# Nanobody substitutions against a Halioglobus HTH HARE-type domain

Our target was an HTH HARE-type domain-containing protein from Halioglobus.

Target sequence: MNHPLLTVTDKVMNMIRSMVCLAMRVAHRRGATSDEIADFLSDWAPDSPGVYHTGLIERALEDLMSEGKVFQAGARWYLAGAVR

Starting nanobody, numbered sequentially along the chain: QVQLVESGGGSVQAGGSLRLSCAASGNTSSIGRMGWFRQGPGKEREGVASINRNSGRTYYTDSVKGRFTISQDNAKNTIYLQMNSLKPEDTAMYFCAGQALPYGGFFFPEDYDYWGRGTQVTVSS

This is the structural model for those sequences.
Amino acid sequence: MNHPLLTVTDKVMNMIRSMVCLAMRVAHRRGATSDEIADFLSDWAPDSPGVYHTGLIERALEDLMSEGKVFQAGARWYLAGAVR
Amino acid sequence: QVQLVESGGGSVQAGGSLRLSCAASGNTSSIGRMGWFRQGPGKEREGVASINRNSGRTYYTDSVKGRFTISQDNAKNTIYLQMNSLKPEDTAMYFCAGQALPYGGFFFPEDYDYWGRGTQVTVSS
């Protein structure tokens, strides 16, 4: 049985994953840490200040990695097949 | 154009404290992030602390966590670095830097667009 809160969470996570991909496209050769992504996105969406905290960004990055869209080297994350 | 001017450097004994200031002038509304870097003798320039000017969020390299505090006074277009429990290893020229949008790393000098001339900090044992 789907709970209304779970449905809202899924939509928020879809949005966050899309925004993380966008943020990483503006990042170049050095990739980004989860804190750097969270900090950038928090400025971009001032009407939703709590949405882009580092924990949700890390969850989104893990999802994107499982989809083959990003990879991690140390603390930094990179777009897979990064052709800019 | 932006100008950054550091002050507050000097000599201090190990264990002591110093407070650095960096006054920004010019088109400061274009600066989204400011930070402190340092360069010690024979070393490459390294990050110290960074602050997001809009949110006030702060970030530190591991070598200074718990000892240094970055802060800002946006009415004066000024950031500060409070340096406590100073060690001889903290001896360096300290630089203020500003990063314009859209995106950059917190502690990569090549991601910062504006730089001050630096202020010397010397910590004697």
């Amino acid at each position: 049985m789907n709970h209304p809160l779970l449905t809202v969470t899924d939509k928020v996570m879809n949005m966050i994953r899309s925004m993380v991909c966008l943020a990483m496209r503006v990042a170049h050769r050095r990739g980004a840490t989860s804190d750097e992504i969270a900090d950038f996105l928090s400025d971009w969406a001032p009407d939703s200040p709590g949405v882009y905290h580092t924990g949700l960004i890390e969850r989104a990055l893990e999802d994107l990695m499982s989809e083959g869209k990003v990879f991690q080297a140390g603390a930094r994350w990179y777009l897979a097949g990064a052709v800019r | 154009q932006v100008q950054l001017v550091e002050s507050g450097g000097g000599s201090v004994q190990a264990g002591g404290s110093l407070r650095l200031s960096c006054a920004a002038s010019g088109n400061t509304s274009s600066i989204g992030r400011m930070g402190w870097f340092r360069q010690g003798p024979g070393k490459e320039r390294e990050g110290v602390a960074s602050i997001n000017r809009n949110s006030g969020r702060t970030y530190y390299t591991d070598s200074v966590k718990g000892r240094f505090t970055i802060s800002q006074d946006n009415a004066k277009n000024t950031i500060y670095l409070q340096m406590n429990s100073l060690k001889p290893e903290d001896t360096a020229m300290y630089f203020c830097a500003g990063q314009a949008l859209p995106y950059g790393g917190f502690f990569f000098p090549e991601d910062y667009d504006y730089w001050g001339r630096g202020t010397q900090v010397t910590v004697s044992s």

Every structure and binding effect here was predicted by computation; none was measured in a laboratory.

## CDR3 along the target helices

Let's begin with p.Leu101Arg + p.Gly104Ile, in the binder's CDR3, where neither original residue had a steady target contact. Compared with the starting design, this candidate showed a predicted gain in affinity and became the parent sequence, our best so far. Arg101 made no lasting contact, but Ile104 nestled against target Ala23, Ala27, Ala32, Glu36, Ile37 and Phe40. Covering that largely hydrophobic patch probably helped, although the substitutions were not tested separately.

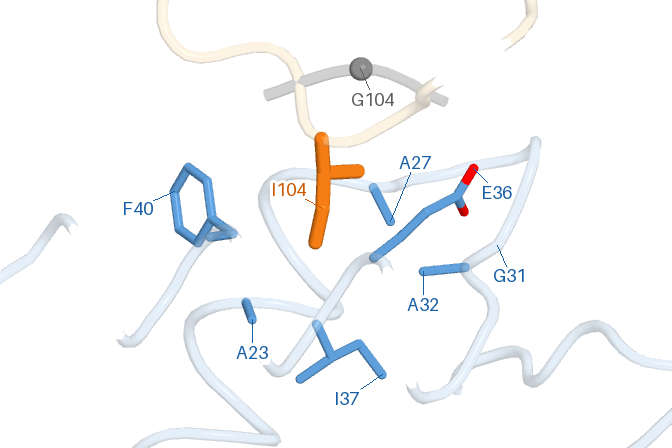
Here is p.Gly104Ile beside target Ala23, Ala27, Ile37 and Phe40, with old side chains gray, new ones orange and target residues blue. Throughout, dashed lines are the polar contacts of just the one model drawn; the text follows the consensus of the predictions, so the two can differ.

Next came p.Arg33Lys + p.Phe108Tyr. Binder Arg33, in CDR1, had a salt bridge to target Asp39, and CDR3's Phe108 rested on target Arg30 and Arg76. Next to the parent sequence, this variant was predicted to bind worse, and was dropped. Lys33 kept the bridge and Tyr108 added a hydrogen bond to target Arg76, while binder Arg57 lost one to target Ser42. That exchange offered no clear explanation.

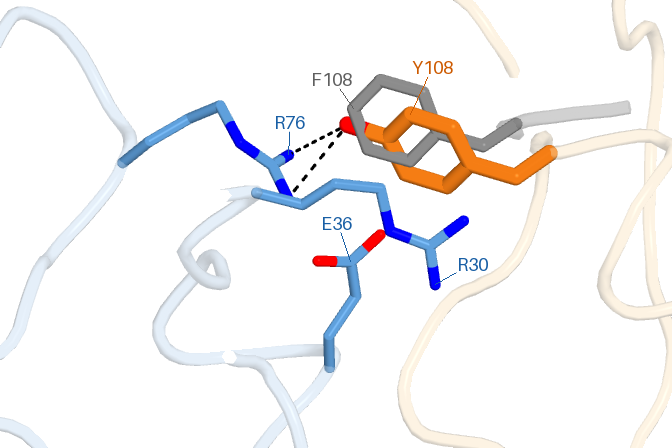
Substitution p.Phe108Tyr near target Arg30, Glu36 and Arg76.

We then had p.Ile104Trp + p.Phe106Lys + p.Glu110Asp, all in CDR3. Binder Ile104 covered the hydrophobic patch, Phe106 lay along target Asp35, Glu36 and Asp39, and Glu110 paired with target Arg30. The prediction classed this candidate as strongly affinity-reducing. No reliable complex emerged, so I can only suggest that tryptophan was too bulky or that the phenylalanine ring was missed.

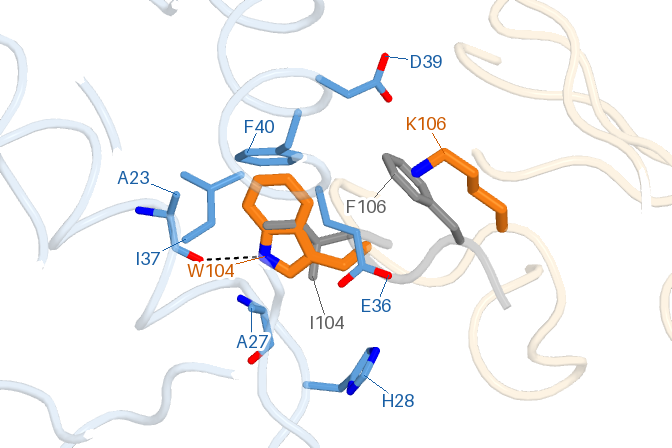
Substitutions p.Ile104Trp + p.Phe106Lys amid target Ala27, Glu36, Asp39 and Phe40.

With p.Ile104Gly + p.Phe108Asp, the binder exchanged its residues on the patch and on target Arg30 and Arg76. Modelled affinity fell relative to the parent sequence. Gly104 made a backbone-to-backbone hydrogen bond with target Ala27, and Asp108 formed a salt bridge with target Arg30. These polar links apparently could not repay the lost packing.

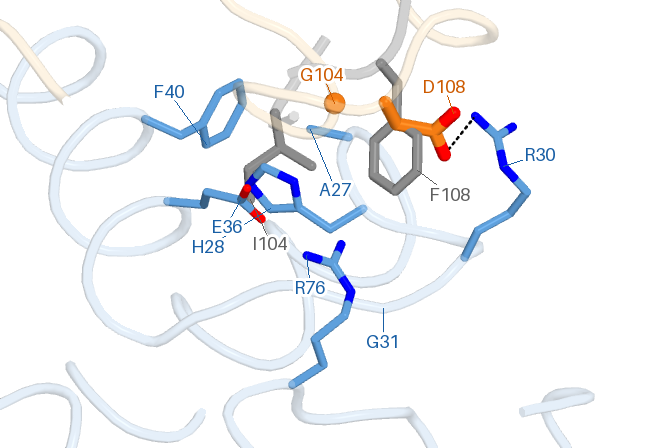
Substitutions p.Ile104Gly + p.Phe108Asp near target Ala27, Arg30, Phe40 and Arg76.

In p.Ile104Gly + p.Phe106Tyr, the same patch residue changed along with Phe106, whose backbone hydrogen-bonded to target Glu36. This variant was expected to bind far worse than the parent sequence, and its placement was uncertain. Glycine had been present in the starting design, so the extra hydroxyl may have added to the damage.

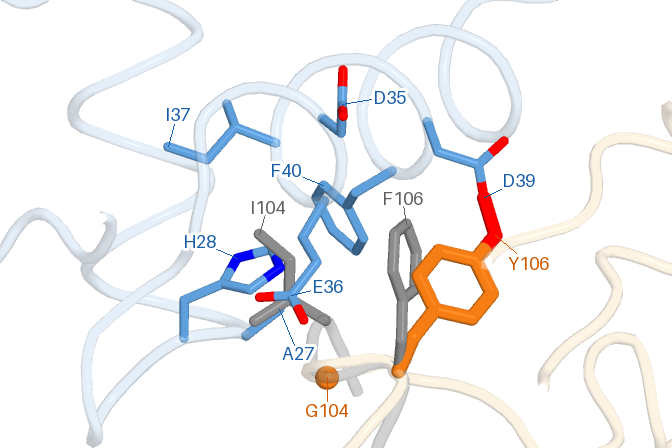
Substitutions p.Ile104Gly + p.Phe106Tyr beside target Asp35, Glu36, Asp39 and Phe40.

## CDR2 and the flanks of CDR3

Now consider p.Asn52Asp + p.Gly105Lys + p.Asp111Pro. CDR2's Asn52 hydrogen-bonded to target Asp39 and Asp43; in CDR3, Gly105 grazed target Glu36 and Asp111 bridged to target Arg30. The computed effect was strongly affinity-reducing, with no trustworthy binding mode. Plausibly, Asp52 repelled the target's aspartates, while proline removed a salt bridge and constrained the loop.

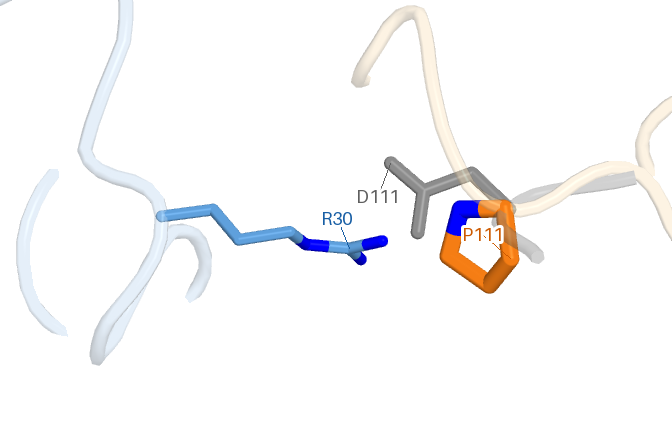
Substitution p.Asp111Pro near target Arg30, with the variant overlaid on the earlier design's pose.

The candidate p.Gln99Arg + p.Pro102Thr altered the start of CDR3, where Gln99 had no stable contact and Pro102 only brushed target Val26 and Phe40. Against the parent sequence, it showed a predicted gain in affinity, and both substitutions were carried forward. Thr102 settled against target Phe40, while Arg99 still had no steady partner. Replacing proline may have let the loop sit better, though binder Asn52 and Arg57 each gave up some contact, and the credit could not be divided.

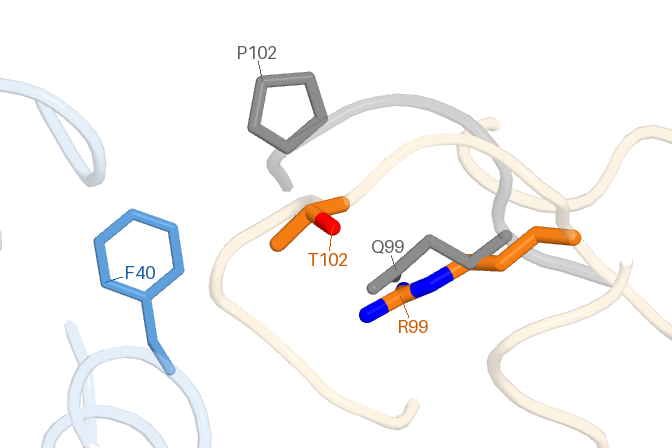
Substitutions p.Gln99Arg + p.Pro102Thr with target Phe40.

Then came p.Asn52Lys + p.Tyr59Gln + p.Gly105Arg. Binder Asn52 held the aspartate pair, CDR2's Tyr59 leaned on target Asp35 and Asp39 and hydrogen-bonded to the latter, and Gly105 skimmed target Glu36. This variant was predicted to bind much worse than the new parent sequence. Lys52 bridged to target Asp39 and Asp43, but Gln59 hardly reached the surface and Arg105 crowded target Arg30. Lost ring packing and repulsion probably outweighed the new bridges.

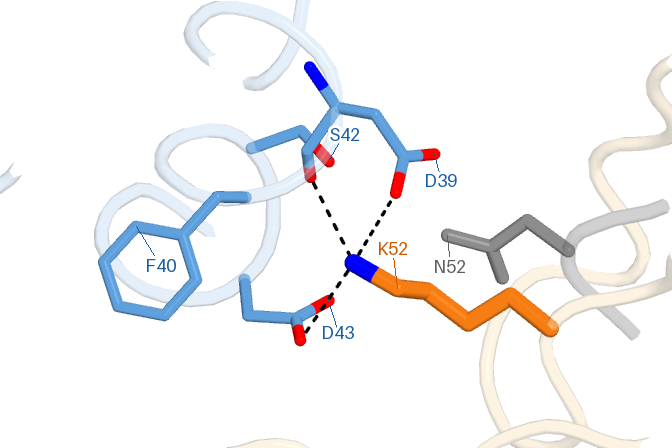
Substitution p.Asn52Lys facing target Asp39, Ser42 and Asp43.

Take p.Asn52Leu + p.Phe108Trp + p.Glu110Arg. Binder Asn52 had its hydrogen bonds, Phe108 its seat on target Arg30 and Arg76, and Glu110 by now only a glancing contact with target Arg30. The model rated the combination strongly affinity-reducing and found no dependable arrangement. Leucine could not donate side-chain hydrogen bonds, and extra bulk and positive charge may have suited the target's arginines poorly.

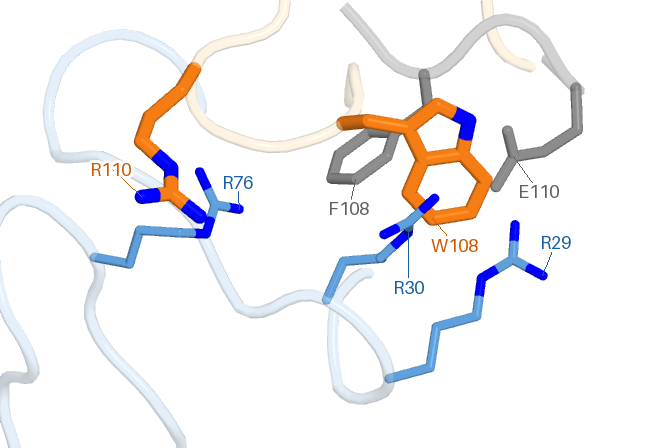
Substitutions p.Phe108Trp + p.Glu110Arg near target Arg29, Arg30 and Arg76.

## The CDR3 tip and the contacts around target Asp39

The candidate p.Tyr103Ser + p.Ile104Leu + p.Gly105Ser changed consecutive CDR3 residues. Ile104 filled the patch, flanked by Tyr103 and Gly105, which lightly touched target Phe40 and Glu36, respectively. Computed affinity rose over the parent sequence, and this candidate took its place. The serines remained peripheral, and Leu104 covered much the same patch, minus target Ala27. Binder Arg57 gained a salt bridge to target Asp39, and Asp111 packed against target Arg30, suggesting a better overall seating that no single substitution could claim.

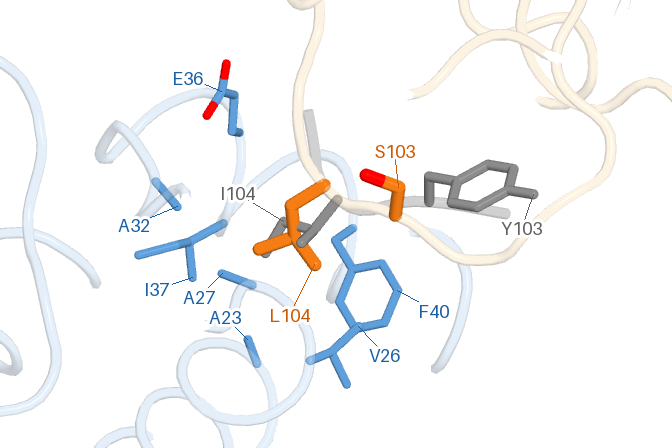
Substitutions p.Tyr103Ser + p.Ile104Leu beside target Ala23, Val26, Ile37 and Phe40.

In CDR2, p.Asn52Glu + p.Arg57Ser replaced the hydrogen-bond donor to target Asp39 and Asp43 and that new bridging arginine. Beside the parent sequence, the variant was predicted to bind far worse. Glu52 brought negative charge close to both aspartates, and Ser57 scarcely reached target Asp39. Attraction had likely given way to repulsion.

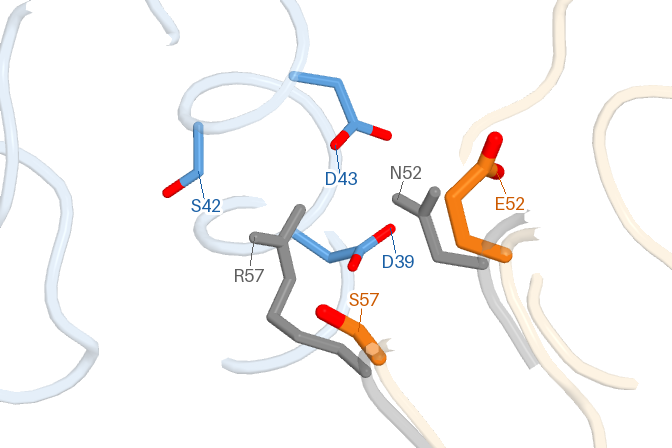
Substitutions p.Asn52Glu + p.Arg57Ser opposite target Asp39, Ser42 and Asp43.

Next, p.Arg57Tyr + p.Ser103Thr + p.Ser105Asn exchanged the same arginine and the serines grazing target Phe40 and Glu36. The prediction was affinity-reducing. Asn105 hydrogen-bonded to target Glu36 and the backbone of Gly31, but Thr103 stayed marginal and Tyr57 only brushed target Asp39. Losing the arginine's salt bridge may have cost more than the new bonds returned.

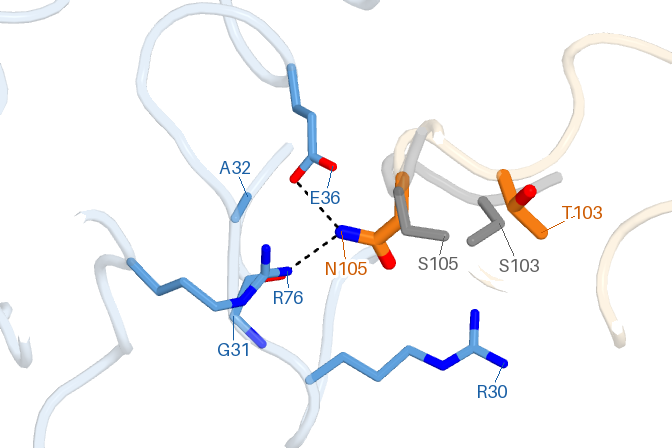
Substitutions p.Ser103Thr + p.Ser105Asn near target Arg30, Gly31 and Glu36.

With p.Arg33Tyr + p.Leu104Gly, we changed CDR1's salt bridge to target Asp39 and the leucine on the patch. The binder showed a large predicted loss of affinity against the parent sequence. Tyr33 still hydrogen-bonded to target Asp39, but without a charge. Gly104 merely skimmed target Ala27 and His28, and binder Phe108 and Asp111 lost their packing against target Arg30. Both ends of the interface seemed to have weakened.

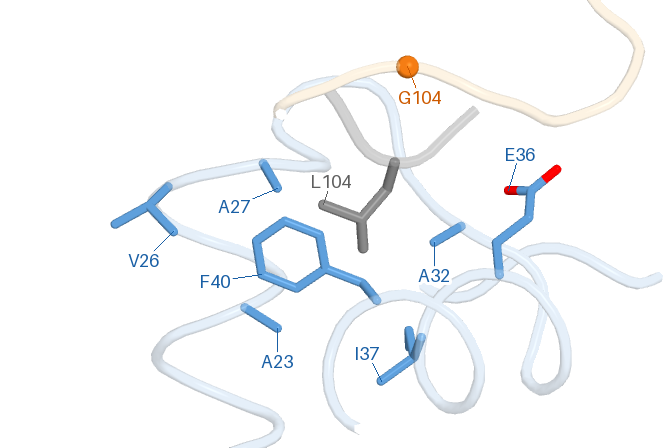
Substitution p.Leu104Gly over target Ala23, Val26, Ile37 and Phe40.

## Around target Asp43 and Arg30

Back in CDR2, p.Asn52Arg + p.Ser55Glu replaced the asparagine bonded to target Asp39 and Asp43 and a serine just touching them. This variant was modelled as binding worse than the parent sequence. Arg52 bridged to both aspartates, while Glu55 found no steady partner. Perhaps the site preferred a compact donor, or the added acid was unwelcome nearby.

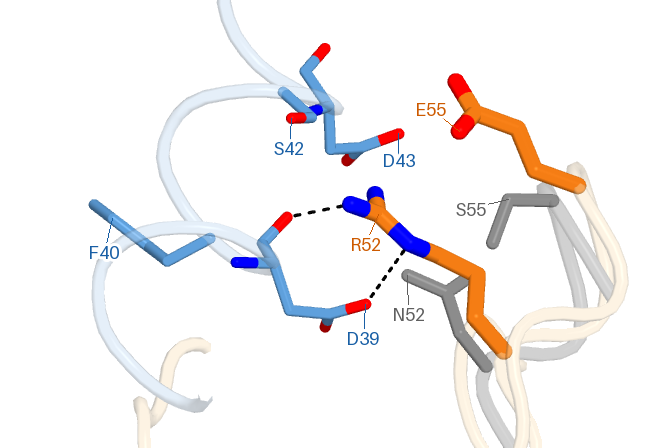
Substitutions p.Asn52Arg + p.Ser55Glu near target Asp39, Ser42 and Asp43.

For p.Ser105Tyr + p.Glu110Ser, the outgoing CDR3 residues had only faint contacts, with target Glu36 and Arg30, respectively. The candidate was computed to be strongly affinity-reducing. Ser110 stayed marginal, while Tyr105 reached target Ala27, Arg30, Gly31 and Arg76. Meanwhile, binder Leu104 lost packing with target Ile37, Phe108 with target Arg76, and Asp111 with target Arg30. The large ring may have pried its neighbours away.

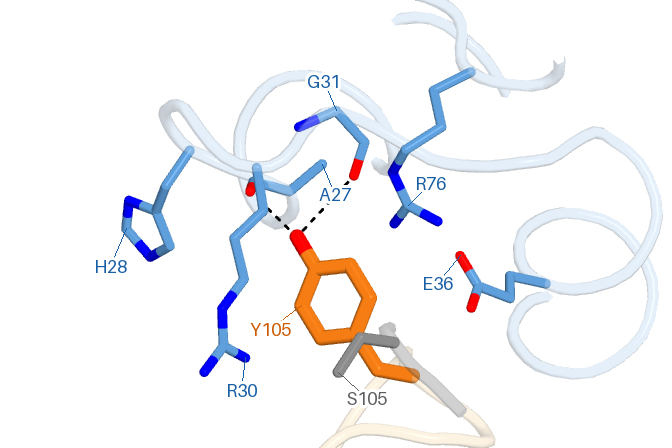
Substitution p.Ser105Tyr among target Ala27, Arg30, Gly31 and Arg76.

The pair p.Leu104Gly + p.Phe108Asp revisited the binder's contacts with the patch and with target Arg30 and Arg76. Predicted affinity dropped below that of the parent sequence. Both new residues hardly met the target, and binder Arg57 lost its salt bridge. Binder Ser103 moved against target Ala27 and Phe40, and Arg33 bridged to target Asp43, evidently without making up for the missing hydrophobic side chains.

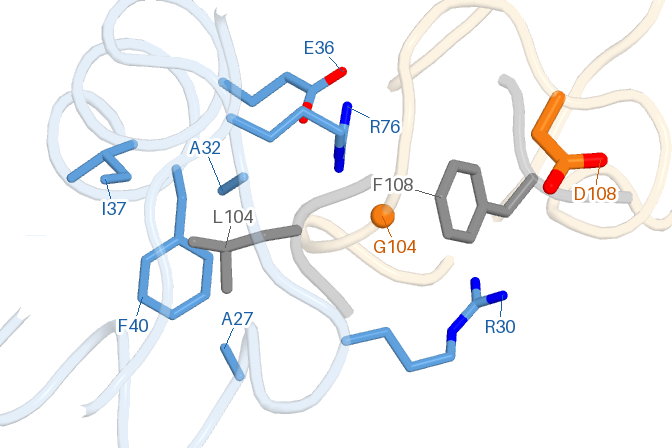
Substitutions p.Leu104Gly + p.Phe108Asp near target Arg30, Ile37, Phe40 and Arg76.

In p.Asn52Arg + p.Glu110Lys, the asparagine at target Asp39 and Asp43 changed alongside the glutamate grazing target Arg30. Next to the parent sequence, the variant was expected to bind worse. Arg52 again bridged both aspartates, and Lys110 remained peripheral. Two losses sharing Arg52 suggested that fit mattered more than charge there, though neither isolated it.

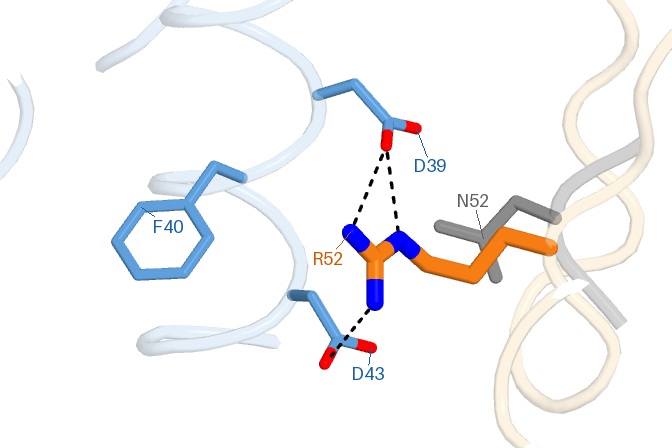
Substitution p.Asn52Arg beside target Asp39, Phe40 and Asp43.

## The acidic helix face and its surroundings

Now take p.Tyr59Phe + p.Phe106Leu. Both binder rings lay on target Asp35 and Asp39, with Tyr59 hydrogen-bonding to Asp39 and Phe106 also covering target Glu36. The predicted effect was strongly affinity-reducing. Phe59 kept the packing but lost the hydrogen bond; Leu106 held only target Glu36. These conservative-looking substitutions probably mattered because both loosened the hold on target Asp39.

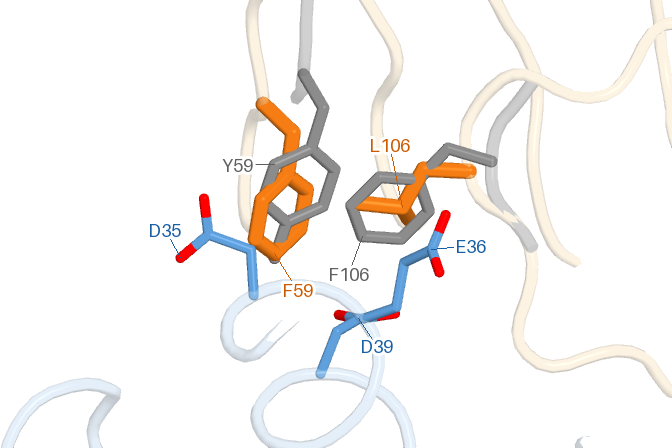
Substitutions p.Tyr59Phe + p.Phe106Leu along target Asp35, Glu36 and Asp39.

The candidate p.Leu104His + p.Asp111Tyr replaced the leucine on the patch and the aspartate paired with target Arg30. Compared with the parent sequence, it showed a large computed loss of affinity, and no convincing complex formed. A polar ring likely suited the patch poorly, and tyrosine could not supply the salt bridge.

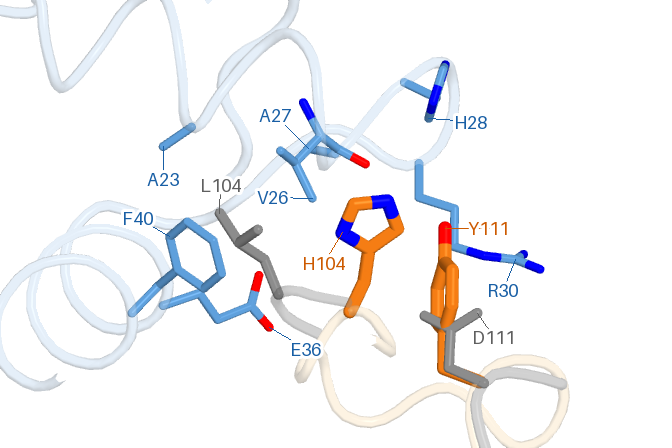
Substitutions p.Leu104His + p.Asp111Tyr near target Val26, Arg30 and Phe40, overlaid on the earlier design's pose.

## What the target wanted

The best design carried p.Gln99Arg + p.Leu101Arg + p.Pro102Thr + p.Tyr103Ser + p.Gly104Leu + p.Gly105Ser, all in CDR3. It was predicted to bind far better than the starting nanobody, with a confidently modelled interface.

Final sequence: QVQLVESGGGSVQAGGSLRLSCAASGNTSSIGRMGWFRQGPGKEREGVASINRNSGRTYYTDSVKGRFTISQDNAKNTIYLQMNSLKPEDTAMYFCAGRARTSLSFFFPEDYDYWGRGTQVTVSS

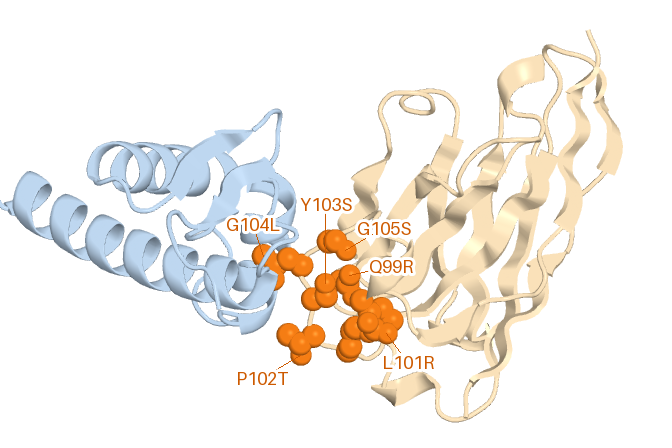
The whole final complex, with the target pale blue, the binder pale orange and side chains differing from the start as orange spheres.

So what did the predictions favor? Substitutions always came in groups, so these preferences are inferences. The target's hydrophobic patch wanted a branched aliphatic side chain, leucine or isoleucine, at binder position 104, with Thr102 against target Phe40 and small residues at 103 and 105. Its acidic helix face, centred on Asp39, favored binder arginines at 33 and 57, compact Asn52, Tyr59 with its hydroxyl, and the ring of Phe106. Target Arg30 favored binder Asp111 for charge and Phe108 for packing, the latter also reaching target Arg76.

The predictions argued against acids facing the target's aspartates, added positive charge near its Arg30, glycine or rings at binder position 104, and bulk at 105. Above all, they discouraged trading well-seated packing for an extra salt bridge or hydrogen bond.